# Reshaping a nanobody against polyhydroxyalkanoic acid synthase

The target is bacterial polyhydroxyalkanoic acid synthase, possibly a single domain of it: MPAISIKRRHKLDHKKAKAAAEKIARDLNKRFDLAYKWEGDHIAFERPGLSGSMHVGKTDVRLDVELSFLLFALKGPIEQQINKELDALFGKA

The starting binder is a nanobody, numbered sequentially along its chain: EVQLVESGGGVVQPGGSLRLSCAASGSSIRLYVGYWYRQAAGIERELIATILRDGTTLYVDSVKGRFTISRDNSENTMYLQMNSLRAEDTGLYYCAAVNIESPDLRMYWGQGTLVTVSS

The two are predicted to dock like this:
């Protein structure tokens, strides 16, 4: 099963880190039709064929996504887009 | 930007066949990875078939051997041939497409066409 797993360190305070994570979640919702909701310090993502989460830690953000094999053509492009947005909001790894 | 319109849905008896069409406009369908989804009442929308730009096709087990996704670039249309239909195939069928080379990676959706399998 195709999977995306990304971790980024950050120096943002917790409020700013959560705001950045939600901006990423909104952009992913707009691009890929990913529904999202907060569950404490995690954002859960869901759409038919795709599920995942983004954990907002004190010093890092961690994102894990699983895709149906039917969506495997999107794994690379989605991973690239997520890294681009993480770079913009949390800095490069 | 591509616009997608489904057609070909209808009422059919179990064991019957239908061919769904997904007509594209605004862009060439060959540039896109194509998908068919379906949604039965009270159930989340399910991805059931994929056609890649090189023509490779993929299916979920529940439709494999019965459904065929295809594309006709000269008609700018994607199809879903549905054979050996069962009551469980009843639902609203959506086509979708993504240009994976587009910087926005946007998924485009049709409005859906209804398939009812009923005796």
């Amino acid at each position: 099963m195709p999977a995306i797993s990304i971790k980024r360190r950050h120096k943002l305070d917790h409020k700013k880190a959560k705001a950045a994570a939600e901006k990423i979640a909104r952009d992913l919702n707009k691009r890929f039709d990913l529904a999202y909701k907060w569950e404490g310090d995690h954002i859960a993502f869901e759409r038919p064929g795709l599920s995942g989460s983004m954990h907002v830690g004190k010093t890092d953000v961690r994102l894990d996504v699983e895709l149906s094999f039917l969506l495997f053509a999107l794994k690379g492009p989605i991973e690239q887009q997520i890294n681009k947005e993480l770079d913009a909001l949390f800095g490069k790894a | 930007e591509v616009q997608l319109v489904e057609s070909g849905g209808g009422v059919v008896q179990p064991g019957g066949s239908l061919r769904l069409s997904c007509a594209a406009s605004g862009s060439s369908i060959r540039l896109y990875v194509g998908y068919w989804y379906r949604q039965a009442a009270g159930i989340e929308r399910e991805l059931i078939a994929t056609i890649l730009r090189d023509g490779t096709t993929l299916y979920v087990d529940s439709v494999k051997g019965r459904f065929t996704i295809s594309r006709d670039n000269s008609e700018n249309t994607m199809y879903l041939q549905m054979n050996s239909l069962r009551a469980e195939d009843t639902g609203l069928y959506y086509c979708a497409a993504v240009n994976i080379e587009s910087p926005d990676l946007r998924m485009y959706w049709g409005q859906g066409t209804l398939v009812t399998v009923s005796s």

Nothing here rests on a binding measurement; every structure and outcome is a computed prediction.

## CDR3 and its neighbours

If Val33→Ile and Met107→Phe go into the binder, is the complex more or less stable?

Result: More stable, by prediction. In CDR3, Phe107 keeps methionine's contact with target Arg47 and also reaches target Leu74, plausibly because a broad ring covers more hydrophobic surface. In CDR1, Ile33 only grazes target Ala73, as valine does. Neither substitution can be credited alone, and both enter the running best.

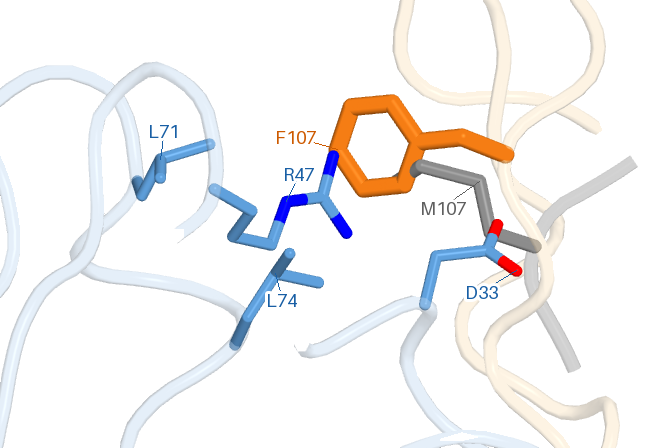
Met107→Phe beside target Arg47, Leu71 and Leu74, with the old side chain gray, the new one orange and target residues blue. Only one of the repeated predictions is pictured each time, with dashes for its possible hydrogen bonds; the text goes by what most predictions agree on, which may be fewer bonds.

What would you expect Ile100→Val and Leu105→Ala to do to binding?

Result: Weaken it, the prediction says. Binder Ile100 rests against target Ala73, Leu74 and Pro77, and binder Leu105 against target Phe32 and Pro77. Shortening both probably sacrifices hydrophobic contact, though the candidate has no reliable modelled placement to confirm this.

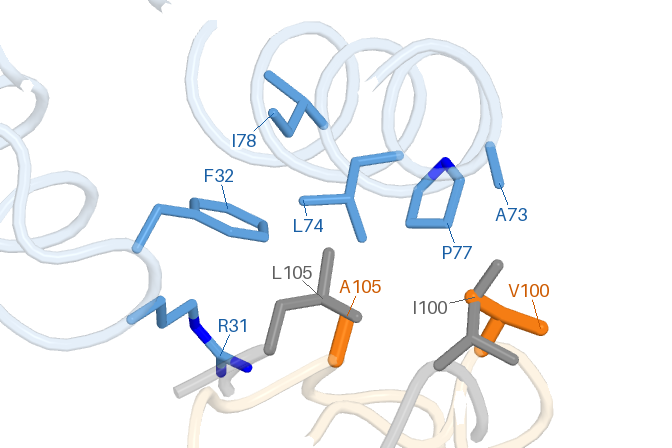
Leu105→Ala and Ile100→Val near target Phe32, Ala73, Leu74 and Pro77.

Is binding lost with Ile100→Pro and Phe107→Met?

Result: Yes, predicted binding declines steeply. Methionine gives up the ring that reaches target Leu74, while proline restricts the CDR3 backbone. Either could matter, and the modelled complex is too uncertain to separate them.

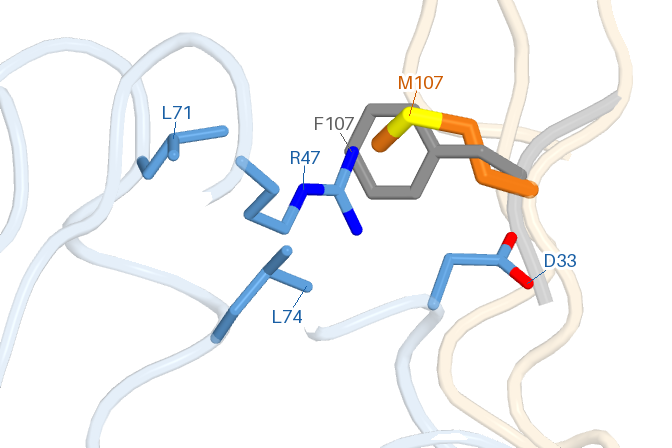
Phe107→Met, laid onto the earlier design's pose, near target Arg47 and Leu74.

After Ile100→Pro alone, does the binder attach better than the running best?

Result: No, it is predicted to attach far less well. Proline is therefore damaging even with binder Phe107 present. No dependable pose emerges, but proline lacks a backbone NH and may distort the loop facing target Ala73, Leu74 and Pro77.

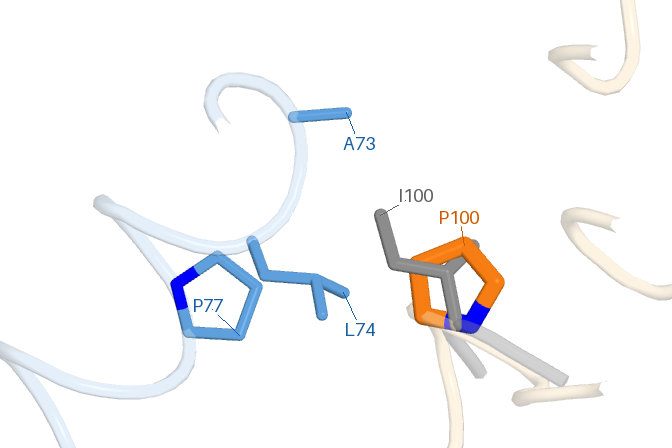
Ile100→Pro beside target Ala73, Leu74 and Pro77.

## CDR2 and the middle of CDR3

What's the verdict on Arg53→Thr with Pro103→Ser?

Result: Very favourable: predicted binding improves greatly. Binder position 53 has no lasting target contact with either residue. Binder Pro103 makes a backbone hydrogen bond to target Arg31, which Ser103 only brushes. However, binder Leu105 gains a backbone hydrogen bond to that arginine and a contact with target Ile78, and binder Arg106 settles against the arginine too. Binder Ile100 lets go of target Ala73 and Leu74.

Removing proline may let the loop reseat itself, although the two substitutions are not tested apart. Both join the running best.

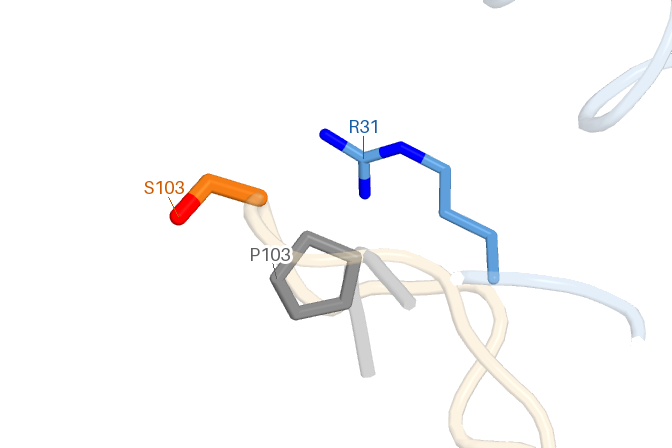
Pro103→Ser next to target Arg31.

How would binding shift if the binder took on Leu52→Tyr and Tyr59→Arg?

Result: It is expected to weaken sharply. Binder Leu52 lies against target Phe72, while binder Tyr59 skims target Leu70. A larger ring might crowd the phenylalanine, and a charge may suit this oily patch poorly, but no trustworthy pose supports either idea.

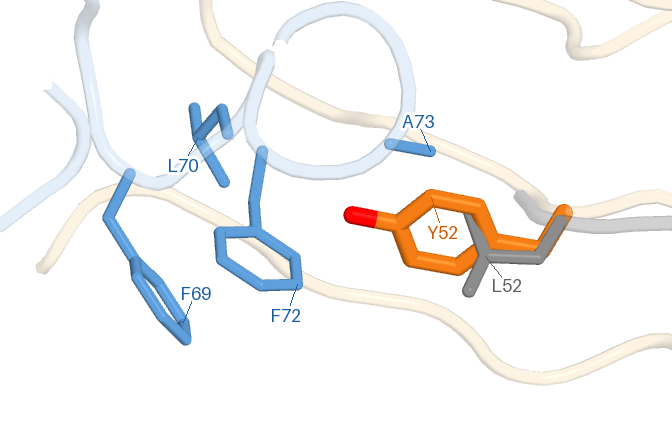
Leu52→Tyr near target Phe69, Leu70 and Phe72.

If Ile100→Pro goes into the running best, now carrying Ser103, is the complex more or less stable?

Result: Much less stable, as computed. Binder Ile100 now leans only on target Pro77, yet proline still leaves the binder without a convincing placement. This suggests that loop shape matters alongside direct contact.

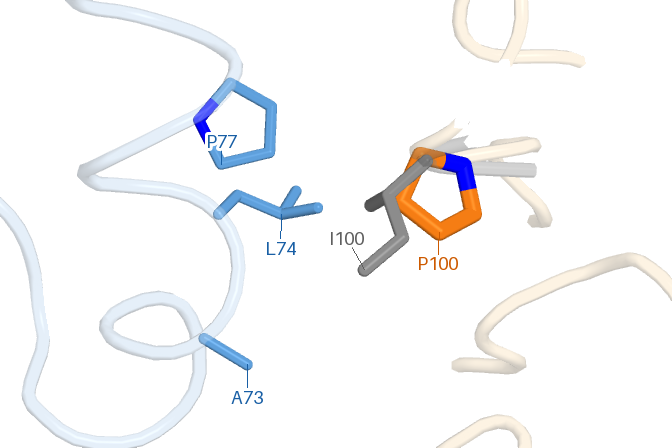
Ile100→Pro with target Ala73, Leu74 and Pro77.

What would you expect from pairing Ile100→Pro with Glu101→Asn?

Result: Much weaker predicted binding. Binder Pro100 scarcely reaches target Leu74 and Pro77, and position 101 makes no persistent contact before or after. Target Arg31 loses both its salt bridge with binder Asp104 and its hydrogen bond with the backbone of binder Leu105, consistent with a disturbance spreading along CDR3.

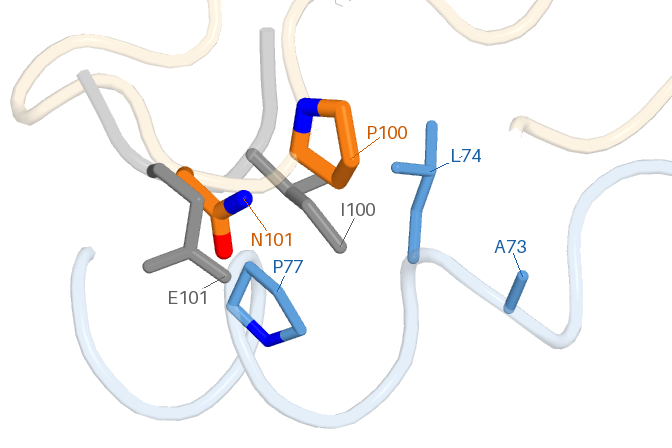
Ile100→Pro and Glu101→Asn near target Ala73, Leu74 and Pro77.

## CDR1 and the other loops

Is binding lost with Ile33→Leu and Thr50→Glu?

Result: Yes, modelled binding declines. Binder Leu33 makes fuller contact with target Leu74, and binder Glu50 still meets target Leu70. Yet target Arg31 loses interactions with binder Asp104, Leu105 and Arg106. Those losses, or the cost of placing a carboxylate against leucine, may outweigh the new contact.

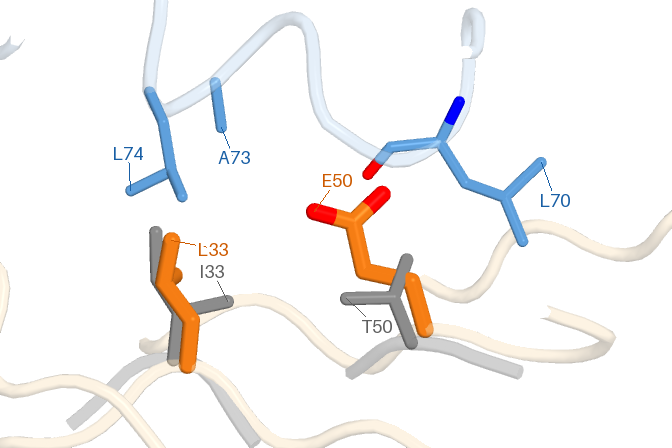
Ile33→Leu and Thr50→Glu near target Leu70, Ala73 and Leu74.

Does the binder attach better after Ile33→Val and Arg106→Leu?

Result: No, its predicted attachment is far poorer. Binder position 33 returns to its starting residue, while position 106 loses the arginine that lies along target Arg31. Leucine may lack the reach or polarity needed there, but the pose is unresolved and neither substitution is isolated.

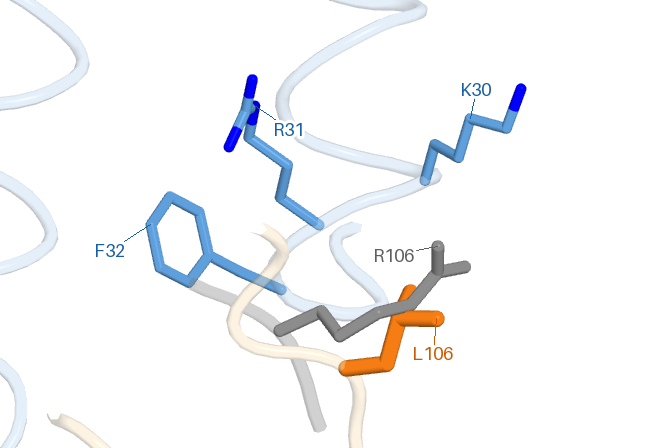
Arg106→Leu beside target Lys30, Arg31 and Phe32.

What's the verdict on Arg30→Ser with Glu101→Asn?

Result: Unfavourable, with weaker predicted binding. Neither binder position holds a steady target contact before or after, and binder Phe107 even gains one with target Leu71. The contacts do not explain the decline.

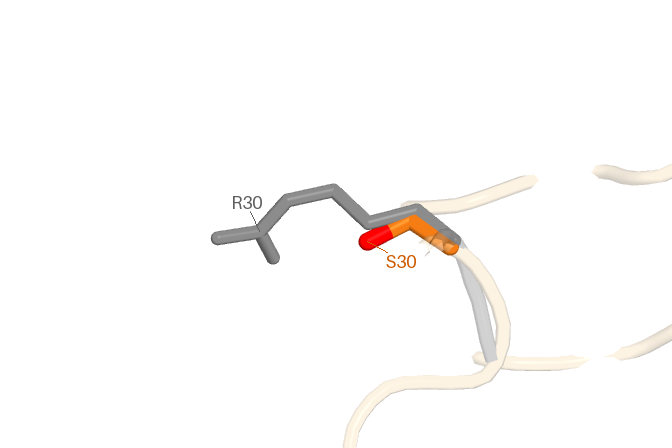
Arg30→Ser, with no target residue close enough to draw.

## Binder positions 58 and 107

How would binding shift with Leu58→Tyr and Phe107→Glu?

Result: It is predicted to weaken greatly. Binder Leu58 nestles among target Phe69, Leu70 and Phe72. Binder Phe107 now contacts target Phe32, Arg47 and Leu74, and forms a backbone-to-backbone hydrogen bond with target Arg31. Both substitutions bring polar groups to largely hydrophobic sites, a plausible cost, though the candidate cannot be placed with confidence.

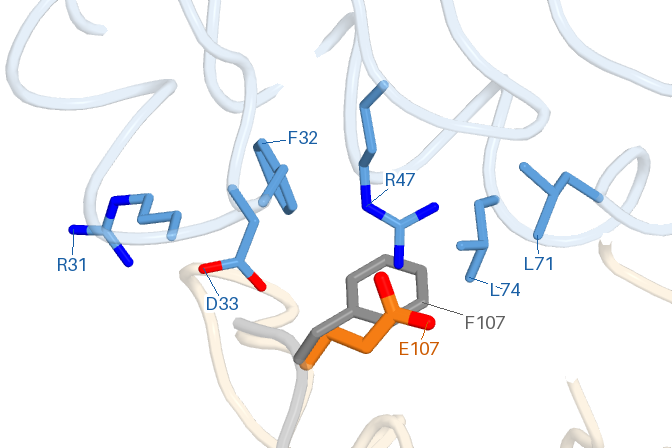
Phe107→Glu, laid onto the earlier design's pose, near target Phe32, Arg47 and Leu74.

If Phe107→Leu goes in alone, is the complex more or less stable?

Result: Far less stable, by prediction. The backbone bond to target Arg31 survives, but the packing against target Phe32, Arg47 and Leu74 disappears. Binder Trp109 also loses its hydrogen bond to target Asp33. Being hydrophobic is apparently insufficient here; the ring's size and flat shape seem to matter.

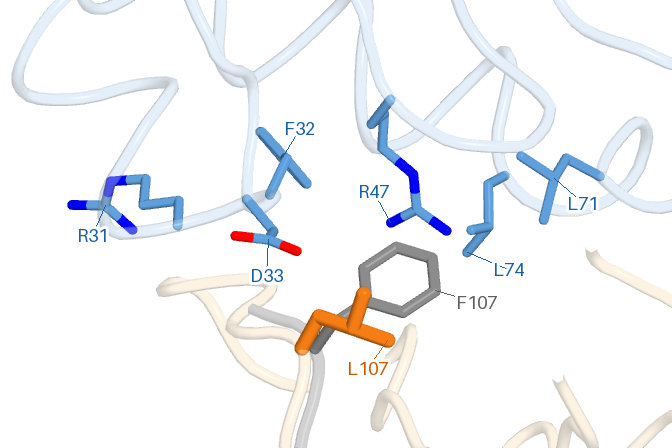
Phe107→Leu among target Arg31, Phe32, Asp33, Arg47 and Leu74.

## The edge of CDR1

What, if anything, would you expect Ser28→Leu to do to binding?

Result: Weaken it markedly, according to the prediction. Neither residue makes a lasting target contact. Elsewhere, binder Tyr37 trades a hydrogen bond with target Arg47 for one with the backbone of target Pro48. Target Arg31 loses its bonds to binder Asp104 and Leu105 while gaining one to Ser103. How position 28 would cause these shifts is unclear.

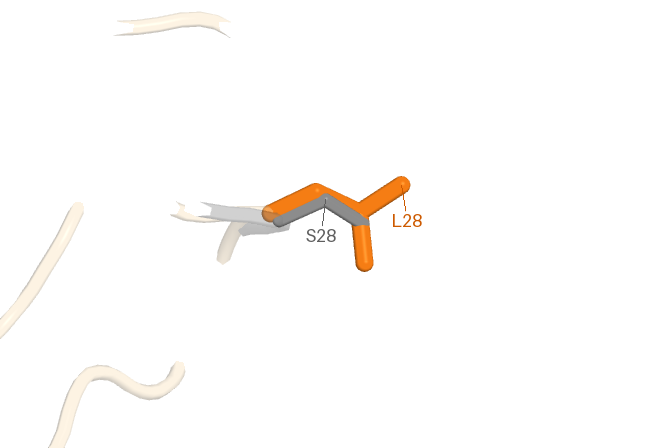
Ser28→Leu, with the old binder laid onto the new pose and no target residue near enough to draw.

## The surface around target Phe72 and Leu74

Is binding lost with Phe107→Asp?

Result: Yes, computed binding falls sharply. Binder Asp107 keeps the backbone bond to target Arg31 and forms a salt bridge with target Arg47, but gives up contact with target Phe32 and Leu74. The bond from binder Trp109 to target Asp33 also goes. The charge pair seemingly cannot repay the loss of the ring.

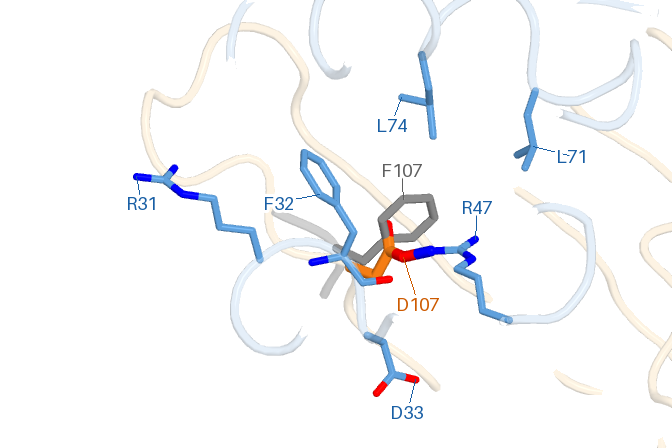
Phe107→Asp near target Phe32, Asp33, Arg47 and Leu74.

Does the binder attach better after Val98→Ile?

Result: Yes, it is predicted to attach better. Both residues sit against target Leu74, and isoleucine's extra carbon may fill that space more snugly. This is an inference, since no new contact appears and binder Leu105 loses touch with target Ile78. Ile98 joins the running best.

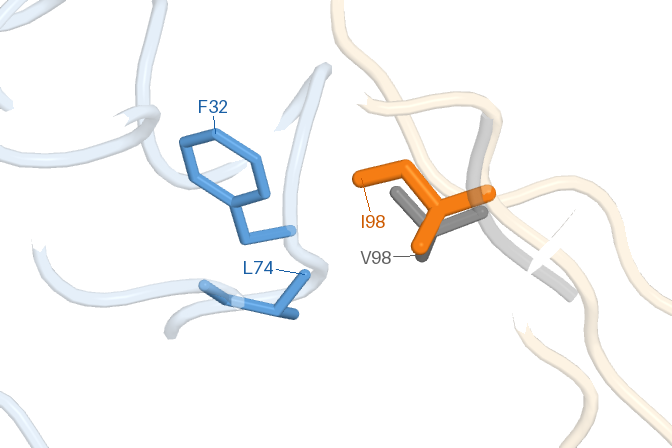
Val98→Ile beside target Phe32 and Leu74.

What's the verdict on Leu58→Trp with Arg106→Gln?

Result: Strongly unfavourable, with much weaker predicted binding. Tryptophan may be too bulky for leucine's place among target Phe69, Leu70 and Phe72, and glutamine may not reproduce arginine's contact with target Arg31. With two substitutions and no reliable pose, the cause stays open.

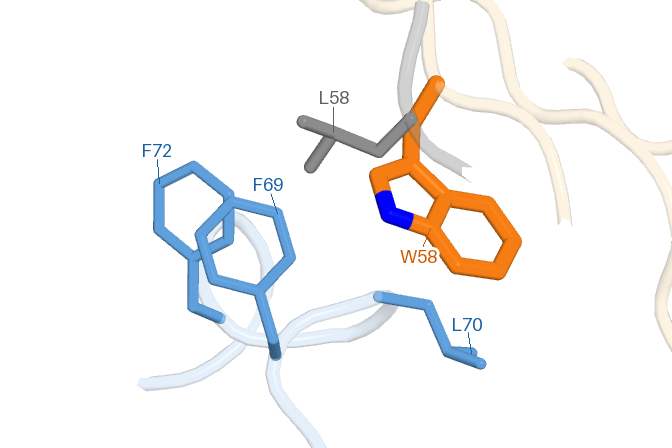
Leu58→Trp against target Phe69, Leu70 and Phe72.

How would binding shift if the running best, now carrying Ile98, took on Phe107→Asp?

Result: Again it is expected to weaken greatly. Aspartate pairs with target Arg47 and retains the backbone bond to target Arg31, but leaves target Phe32 and Leu74. Binder Trp109 loses both its hydrogen bond and its packing with target Asp33. The larger residue at 98 does not appear to make the ring dispensable.

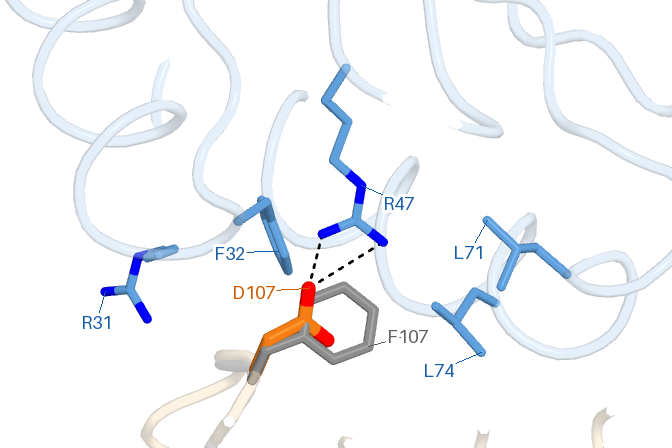
Phe107→Asp among target Arg31, Phe32, Arg47 and Leu74.

## The whole interface

The best design carries Val33→Ile, Arg53→Thr, Val98→Ile, Pro103→Ser and Met107→Phe. It is predicted to bind far better than the starting nanobody, and its interface is modelled with confidence.

Its sequence is: EVQLVESGGGVVQPGGSLRLSCAASGSSIRLYIGYWYRQAAGIERELIATILTDGTTLYVDSVKGRFTISRDNSENTMYLQMNSLRAEDTGLYYCAAINIESSDLRFYWGQGTLVTVSS

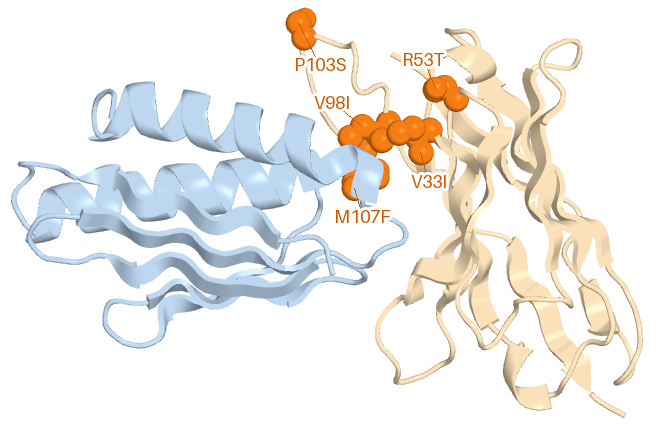
The final complex, with the target pale blue, the binder pale orange and side chains that differ from the start as orange spheres.

What does this target want from a binder? The predictions favour well-fitted hydrophobic side chains in CDR3: Phe107 against target Phe32 and Leu74, Ile98 against target Leu74, and Ile100 and Leu105 against target Pro77. They also favour a loop that holds target Arg31 through binder Asp104's salt bridge, Arg106's packing and the backbones of residues 105 and 107, with binder Trp109 bonding to target Asp33 nearby.

The target loop from Phe69 to Phe72 is covered by binder Tyr35, Leu47, Thr50, Leu52, Leu58 and Val60. The predictions favour keeping this face uncharged and the leucines at 52 and 58 in place, though that evidence comes only from paired substitutions.

They argue most clearly against proline at binder position 100 and against trading the ring at 107 for leucine or an acid, even one that gains a salt bridge. Leucine at 28 is also disfavoured, so a position without target contacts is not necessarily free to change.